# Fitting a minibinder to the chi subunit of DNA polymerase III

This site on the chi subunit of DNA polymerase III from Pseudomonadota poses a mixed chemical problem. Aromatic rings, leucines and prolines lie among exposed backbone groups, with charges of both signs nearby. A binder has to cover the nonpolar surface while compensating the polar groups it takes out of water. Every structure and binding change described here is a computational prediction, unconfirmed by experiment.

Target sequence: MARVQFYHNAENPLALACELAARAYASGRRVAVRVPGPAAARELDQLLWSFEPLLFVPHVMADAPLAARTPVVIGDAARTTRWPHAELLFNLADDIPPDFERFRMLVEIVGQSEAMKIPARARWAHYKQRELPLQAFDAVRREAL

Starting binder, 72 residues: QFTPEERADAEELLQRARRFLEKRKPDDLLVFFERFVRRPKYRSLAGFIARFIERNLPGLSDEIDAMLERFR

In silico complex, binder last:
């Protein structure tokens, strides 16, 4: 049964995803990052490349030949239906990720805009109705992880 | 052979590559090569870094050579 963590109120959701993916990589964990579209995927790719100048977080697109051998994979919600990983799934898209239960943990990353918050409330209600283990963290206060 | 900027970039890329060698992570090093060689800024350095990797991990030579050919 997947656990769900909700990081809400993020000032920059892609930067938070980068930080969390880097921490997960440093801990030996595999991460699938689900983004809303190709522009977000390109931005996250650039952030992961530049985030730590003396350190590289290995990442590719989920459809790349090296995806199964790569600790962090990026996929946009419209194109990525299957993931090579089953440990951590980060969701920055507006809908419930298909087959998220296969992952040990789903990490919801939600920004400060109402456009992001409104669909996130529906996802929260869904996970709560499913009686999944569910935790919330305020991304500005940095009160967990 | 390299401009001062290219030399500085090469030193940075080698430092990053050495971290994966020290950690015995050949798959991560392969991913690192694939990601950097796609960037136009580093394309002139691809052969140099490839030779460094192949010298240290000869088992990756076929994959590295294939990537060089693909992104030529």
């Amino acid at each position: 049964m997947a656990r769900v963590q909700f990081y809400h109120n993020a000032e920059n959701p892609l930067a938070l995803a980068c930080e969390l993916a880097a921490r997960a990589y440093a801990s030996g964990r595999r991460v699938a990052v689900r983004v809303p579209g190709p522009a977000a995927a390109r931005e996250l790719d650039q952030l992961l490349w530049s985030f730590e100048p003396l350190l590289f977080v290995p990442h590719v697109m989920a459809d790349a030949p090296l995806a199964a051998r790569t600790p962090v994979v990026i996929g946009d919600a419209a194109r990525t239906t299957r993931w090579p990983h089953a440990e951590l799934l980060f969701n920055l898209a507006d809908d419930i990720p298909p087959d998220f239960e296969r992952f040990r943990m789903l990490v919801e990353i939600v920004g400060q805009s109402e456009a992001m918050k409104i669909p996130a409330r529906a996802r929260w209600a869904h996970y709560k109705q499913r009686e999944l283990p569910l935790q919330a963290f305020d991304a500005v206060r940095r009160e967990a992880l | 052979q390299f401009t001062p900027e290219e030399r500085a970039d090469a030193e940075e890329l080698l430092q990053r590559a050495r971290r994966f060698l020290e950690k015995r992570k050949p798959d991560d090093l392969l991913v690192f090569f694939e990601r950097f060689v796609r960037r136009p800024k580093y394309r002139s350095l691809a052969g140099f870094i490839a030779r460094f990797i192949e010298r240290n991990l000869p088992g990756l030579s076929d994959e590295i050579d294939a990537m060089l050919e693909r992104f030529r």

The binder's helix 2 supplies most of the starting interface, while helix 1 meets the target loop from P53 to F56. All mutations are in the binder, and each design is made from, and compared with, the best design so far.

## R16K

R16, in helix 1, hydrogen-bonds to the backbone of target P53. R16K registers as probably far tighter than the start and is carried forward. Lysine keeps the hydrogen bond and adds packing against target L54, although binder R19 loses its bond to the L54 backbone and binder F32 leaves target W49. The slimmer side chain may fit this loop better than a broad guanidinium group.

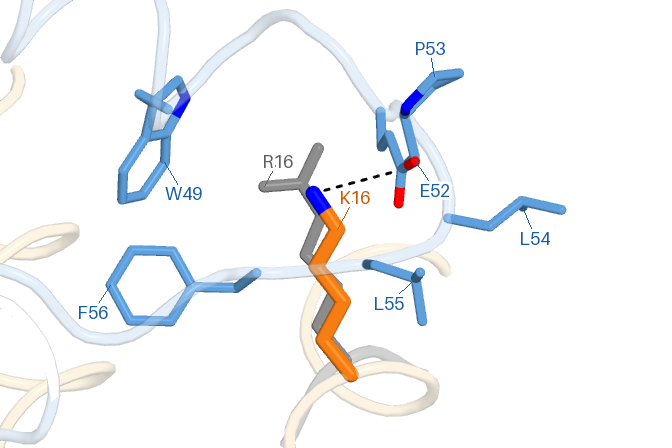
R16K beside target P53, L54 and L55, with the old side chain gray, the new one orange and target residues blue. Each close-up shows one of several predicted models, with close polar atoms joined by dashes; the text counts only contacts that most of the models share.

## K16L and F32W

K16 holds target P53 and L54, while F32, in helix 2, rests on target F56. With K16L and F32W, the predicted grip loosens sharply, and both are dropped. Leucine cannot make the side-chain hydrogen bond and only grazes L54. Tryptophan still meets F56, but binder R35 loses that ring and binder Y42 loses target W49. Either the missing bond or crowding by the indole could be responsible.

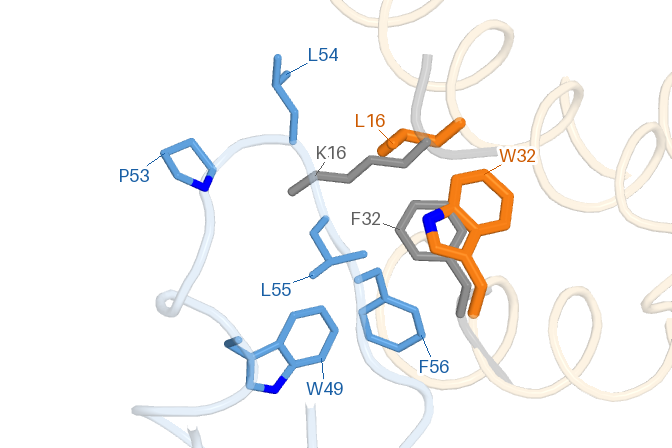
K16L and F32W with target W49, P53, L54 and F56.

## V31W

V31, in helix 2, sits among target P58, L66 and T70. V31W is instructive because it greatly impairs predicted binding, so valine stays. The tryptophan cannot be placed reliably, which leaves its contacts unknown. A space that suits valine is probably too small for a fused ring system.

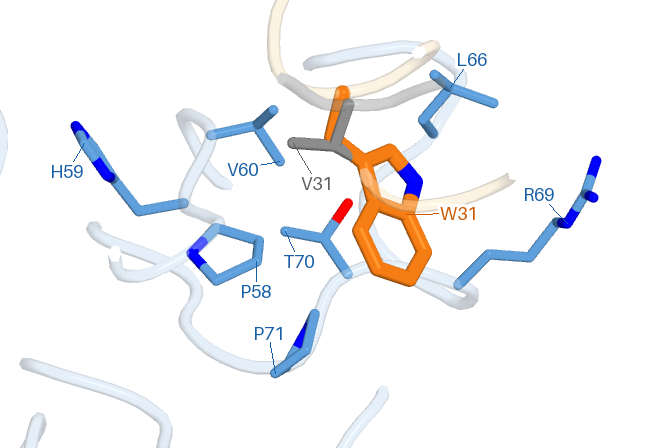
V31W among target P58, V60, L66 and T70.

## L21V

L21, in helix 1, makes no persistent contact with the target. In predicted binding, L21V is probably indistinguishable from the best design so far, and leucine is retained. Valine finds no steady partner either, which plausibly explains why this conservative mutation matters so little.

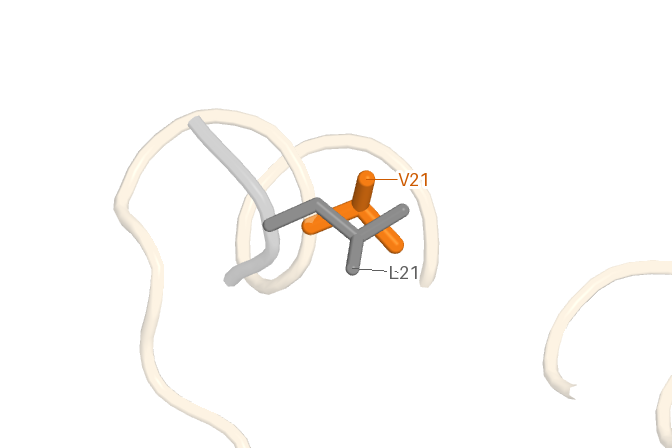
L21V, with no target residue near enough to be drawn.

## R35K

R35, in helix 2, forms a salt bridge with target D45, lies against W49 and F56, and hydrogen-bonds to the H59 backbone. The modelled grip of the R35K variant tightens, and the mutation is kept. Lysine preserves the bridge and the aromatic contacts, and packs against H59 instead of bonding to it. Binder F32 regains target W49, while binder E34 leaves target L66. A smaller cation may let its neighbors settle around the rings.

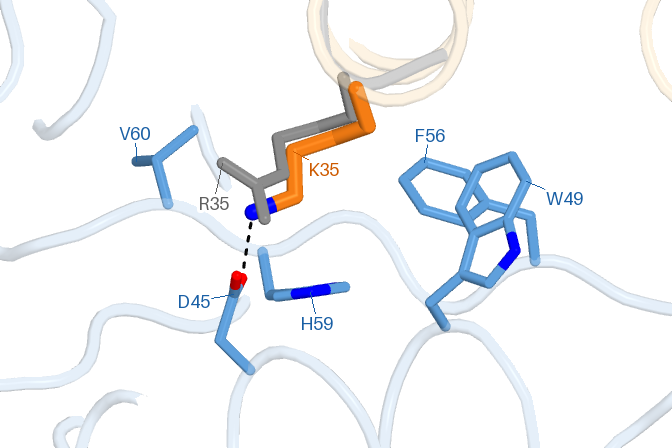
R35K with target D45, W49, F56 and H59.

## K16R

K16 bonds to the backbone of target P53 and leans on L54. The reversion K16R merits attention because it impairs predicted binding, so lysine remains. Arginine keeps the hydrogen bond but gives up L54. This mirrors the first design and suggests that lysine's advantage lies in making both interactions at once.

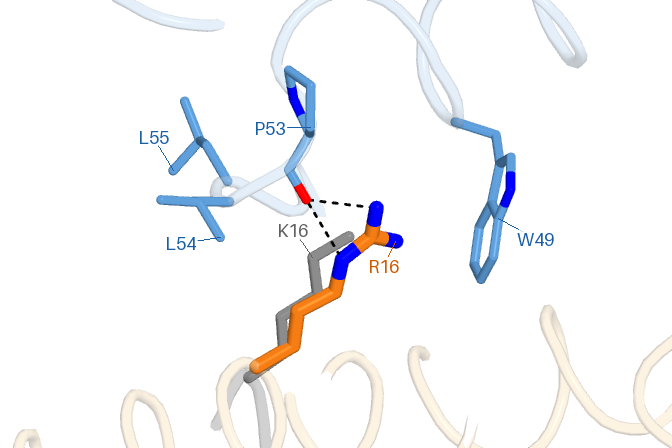
K16R beside target P53, L54 and L55.

## D27E

D27, in helix 2, both packs against target R69 and forms a salt bridge with it. D27E comes out as probably far looser than the best design so far and is discarded. Glutamate keeps the bridge without the packing, and binder K16 loses its hold on target P53 and L54. The extra methylene may shift the binder's seating, so that a mutation that conserves charge disturbs another helix.

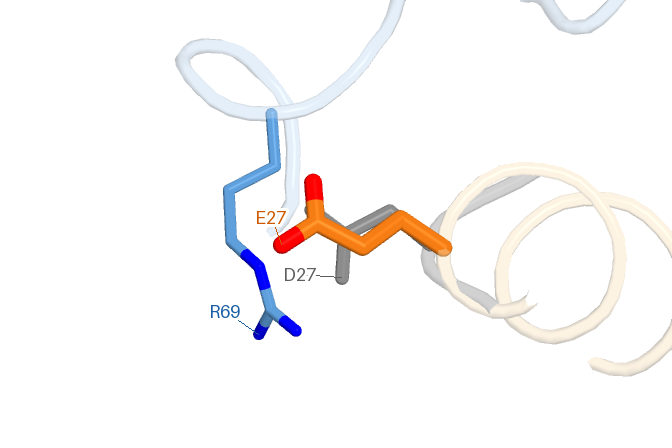
D27E next to target R69.

## F32L and F36M

In helix 2, F32 touches target W49 and F56, and F36 touches W49. With F32L and F36M, the computed grip tightens, and both are carried forward. Leucine still reaches both rings, whereas methionine only brushes W49. Aliphatic side chains may adapt more easily to the target's rigid aromatics, but the contacts do not explain the gain or show which mutation supplies it.

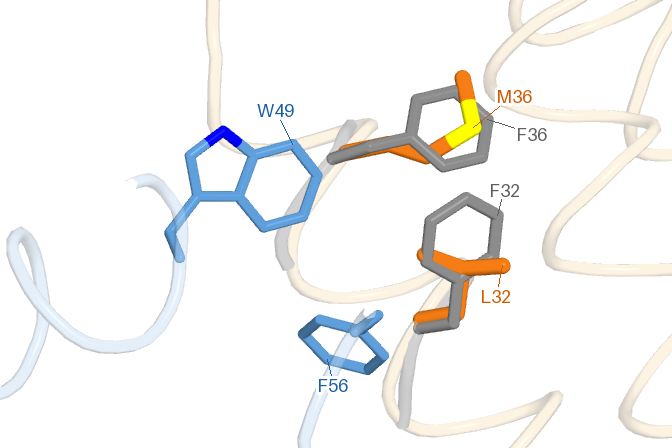
F32L and F36M beside target W49 and F56.

## F20Y and L32F

F20, in helix 1, covers target F56 and P58, and L32 lies against W49 and F56. The pairing of F20Y with L32F is notable for impairing predicted binding, and neither is kept. All of that packing survives, and tyrosine even adds a hydrogen bond to the F56 backbone. Stripping water from the hydroxyl may cost more than the bond repays, or phenylalanine may fit position 32 less well.

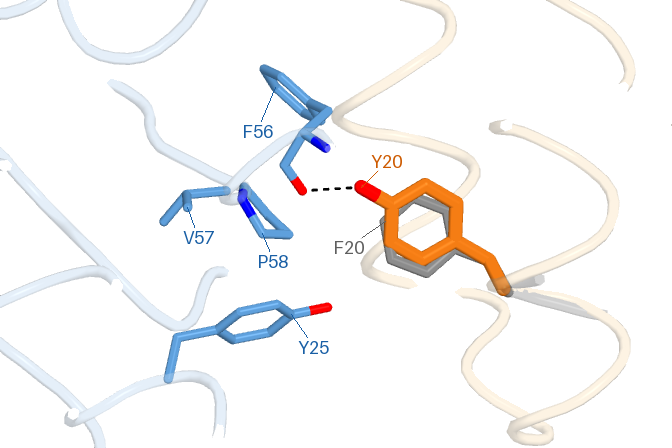
F20Y with target Y25, F56 and P58.

## K16Y

K16 now touches target L54 and F56 as well as bonding to the P53 backbone. K16Y registers as probably looser than the best design so far, so lysine stays. Tyrosine spreads over target L54, L55 and F56, and binder E34 regains target L66, but the bond to P53 is gone. Broader packing apparently does not replace that polar anchor.

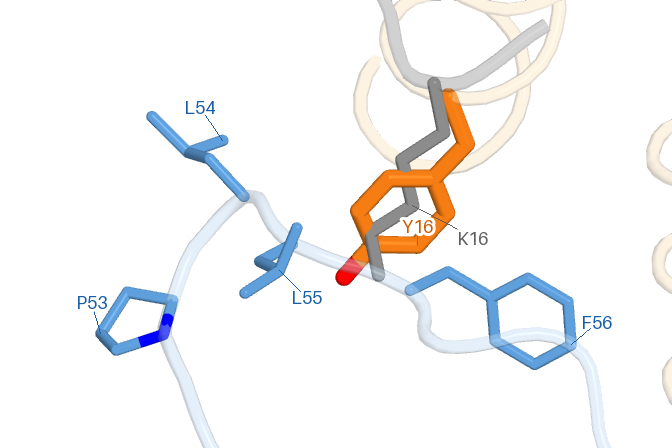
K16Y beside target P53, L54, L55 and F56.

## L32G and Y42W

L32 contacts target W49 and F56, and Y42, in helix 3, also meets W49. With L32G and Y42W, the predicted grip slackens greatly, and both are dropped. Neither new residue has a dependable modelled position. Glycine removes a nonpolar side chain and tends to destabilize helices, while tryptophan adds bulk near W49, so either could upset the fit.

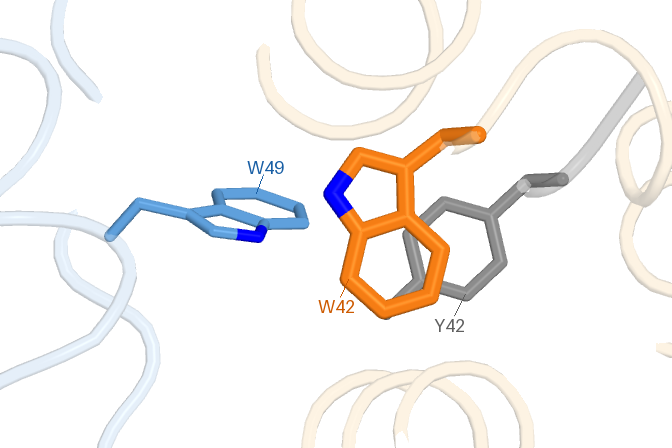
Y42W next to target W49.

## V31A and L32M

V31 nestles among target F56, P58, V60 and T70, and L32 adjoins W49 and F56. V31A with L32M deserves a look because it severely impairs predicted binding, and neither is retained. The placement of both residues is uncertain. Alanine may underfill the space that tryptophan seemed to overfill, although methionine could share the blame.

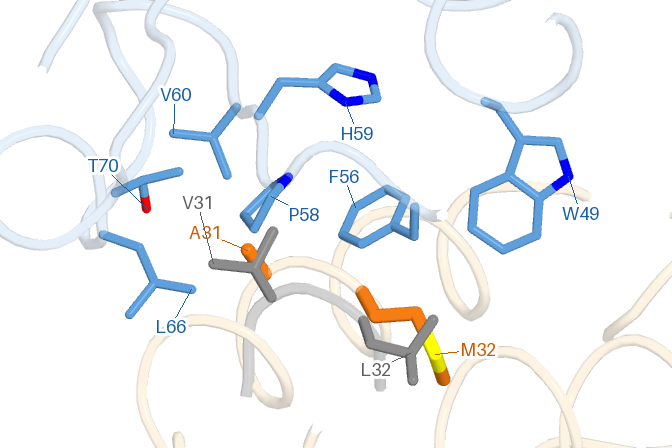
V31A and L32M with target W49, F56, P58 and T70.

## Q15R and K35N

Q15, in helix 1, only skims target L54, while K35 pairs with target D45 and packs against W49, F56 and H59. Q15R with K35N emerges as probably tighter and becomes the best design so far.

Arginine likewise skims L54. Asparagine gives up the salt bridge but keeps the aromatic contacts and hydrogen-bonds to both the backbone and side chain of H59. Binder L13, V31 and E34 gain contact with target W49, H59 and L66, respectively, while binder R39 loses its bond to target Q46. A short amide may allow a closer approach, though its effect cannot be separated from that of Q15R.

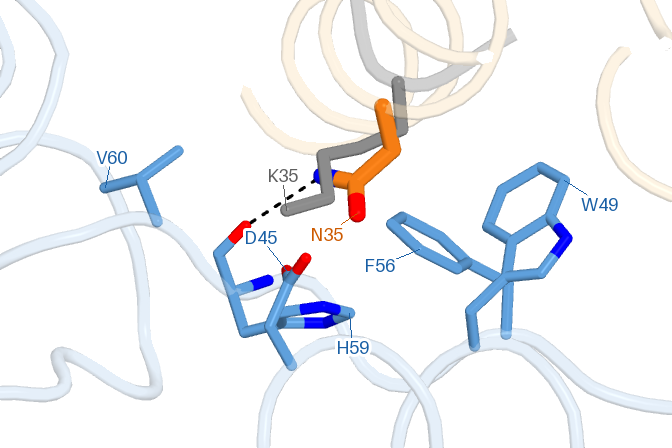
K35N with target D45, W49, F56 and H59.

## N35K and M36A

N35 bonds to target H59 and touches W49 and F56, and M36 now rests on W49. With N35K and M36A, the modelled grip loosens markedly, and both are discarded. Lysine recovers the bridge to target D45 but loses the H59 hydrogen bonds, and alanine scarcely reaches W49. Binder K16, L30 and V31 lose target L55, L66 and H59, respectively. Lost bonds and thinner packing may both contribute.

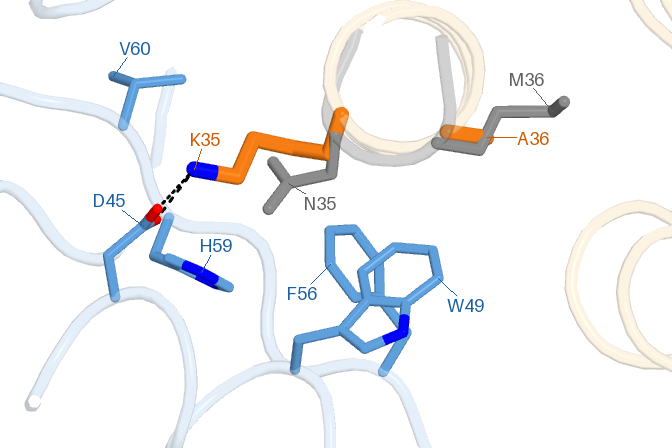
N35K and M36A with target D45, W49, F56 and H59.

## L32M and R39K

L32 touches target W49 and F56. R39, in the loop after helix 2, lies on W49 and engages target D45 through a salt bridge and a backbone hydrogen bond. L32M with R39K is informative because it greatly impairs predicted binding, and neither is kept. Methionine retains only F56, and lysine only W49. Losing D45 is a plausible cause, since lysine lacks arginine's reach and spread of donors, but the change at position 32 may also matter.

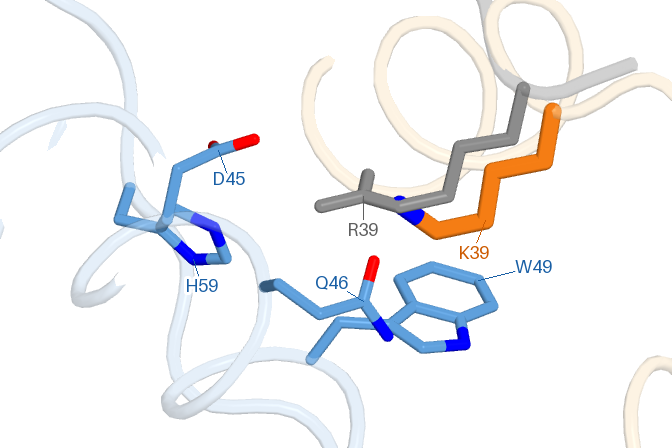
R39K beside target D45, Q46 and W49.

## L30Y

L30, in helix 2, makes a nonpolar contact with target L66. L30Y comes out as probably far looser than the best design so far, so leucine stays. Tyrosine still meets L66 and binder V31 gains target V60, but binder E34 leaves L66 and binder E63 loses its salt bridge to target R69. The larger ring may disrupt the surrounding fit.

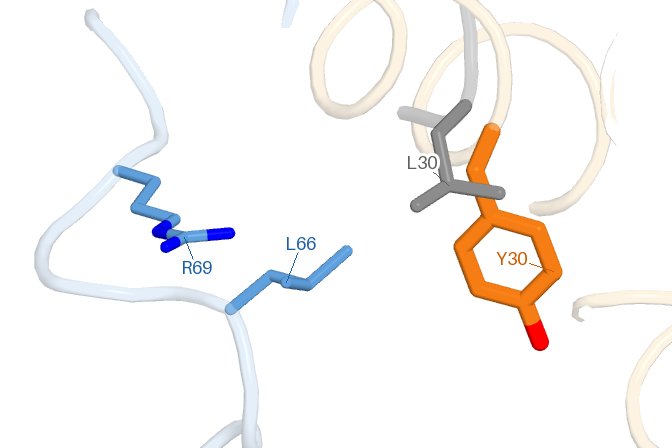
L30Y with target L66 and R69.

## K16R and N35R

K16 bonds to target P53 and touches L54 and L55, while N35 bonds to target H59 beside W49 and F56. With K16R and N35R, the predicted grip weakens sharply, and both are dropped. R16 keeps the P53 bond but trades the leucines for F56, and R35 exchanges the H59 bonds for a bridge to target D45.

Binder R38 loses its own bridge to D45, and binder V31 leaves H59. Binder R39 loses its bond to the D45 backbone while gaining one to target Q46. The arginines may be competing for one carboxylate, adding to the penalty already predicted for K16R alone.

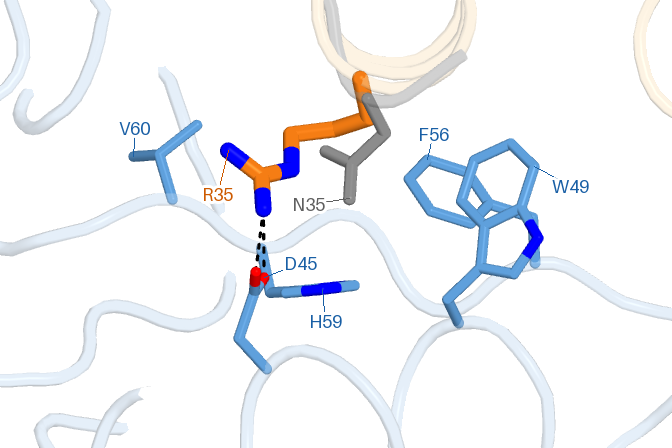
N35R with target D45, W49, F56 and H59.

## The resulting binder

The best design overall is the one reached with Q15R and K35N. It differs from the start by Q15R, R16K, F32L, R35N and F36M, and it is predicted to bind far more tightly, with a confidently modelled interface.

Final sequence: QFTPEERADAEELLRKARRFLEKRKPDDLLVLFENMVRRPKYRSLAGFIARFIERNLPGLSDEIDAMLERFR

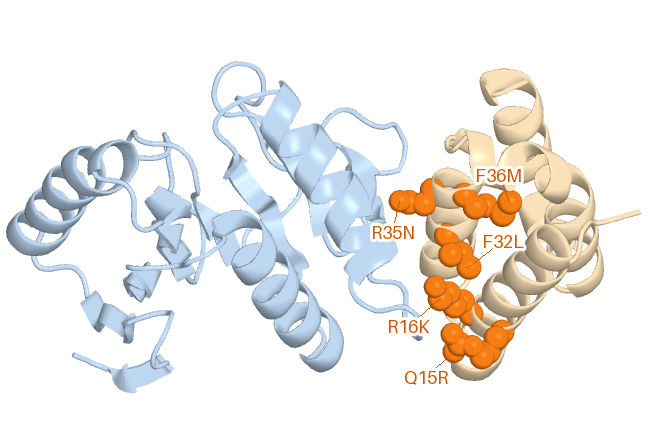
The final complex, with the target pale blue, the binder pale orange and side chains that differ from the start as orange spheres.

## What the site asks of a binder

The predictions favor a nonpolar center of moderately sized side chains: binder V31 against target F56, P58, H59 and T70, L32 against W49 and F56, M36 on W49, and L30 on L66. Binder F20 also covers F56 and P58. The preferences at positions 20, 32 and 36 rest only on paired mutations.

Around that center, they favor polar groups of particular reach. Lysine at position 16 combines a bond to the target P53 backbone with packing on L54, and aspartate at 27 sits closely against target R69. Position 35 prefers lysine to arginine. Paired mutations point further to asparagine there, bonded to target H59, and to arginine at 39, holding target D45.

The predictions disfavor large aromatics at 30 and 31, a longer acid at 27, and arginine or tyrosine at 16. Less certainly, they also disfavor trimming 31, 32 or 36 to a very small residue. At this site, conserving a charge or adding a contact appears to help only when the side chain also fits.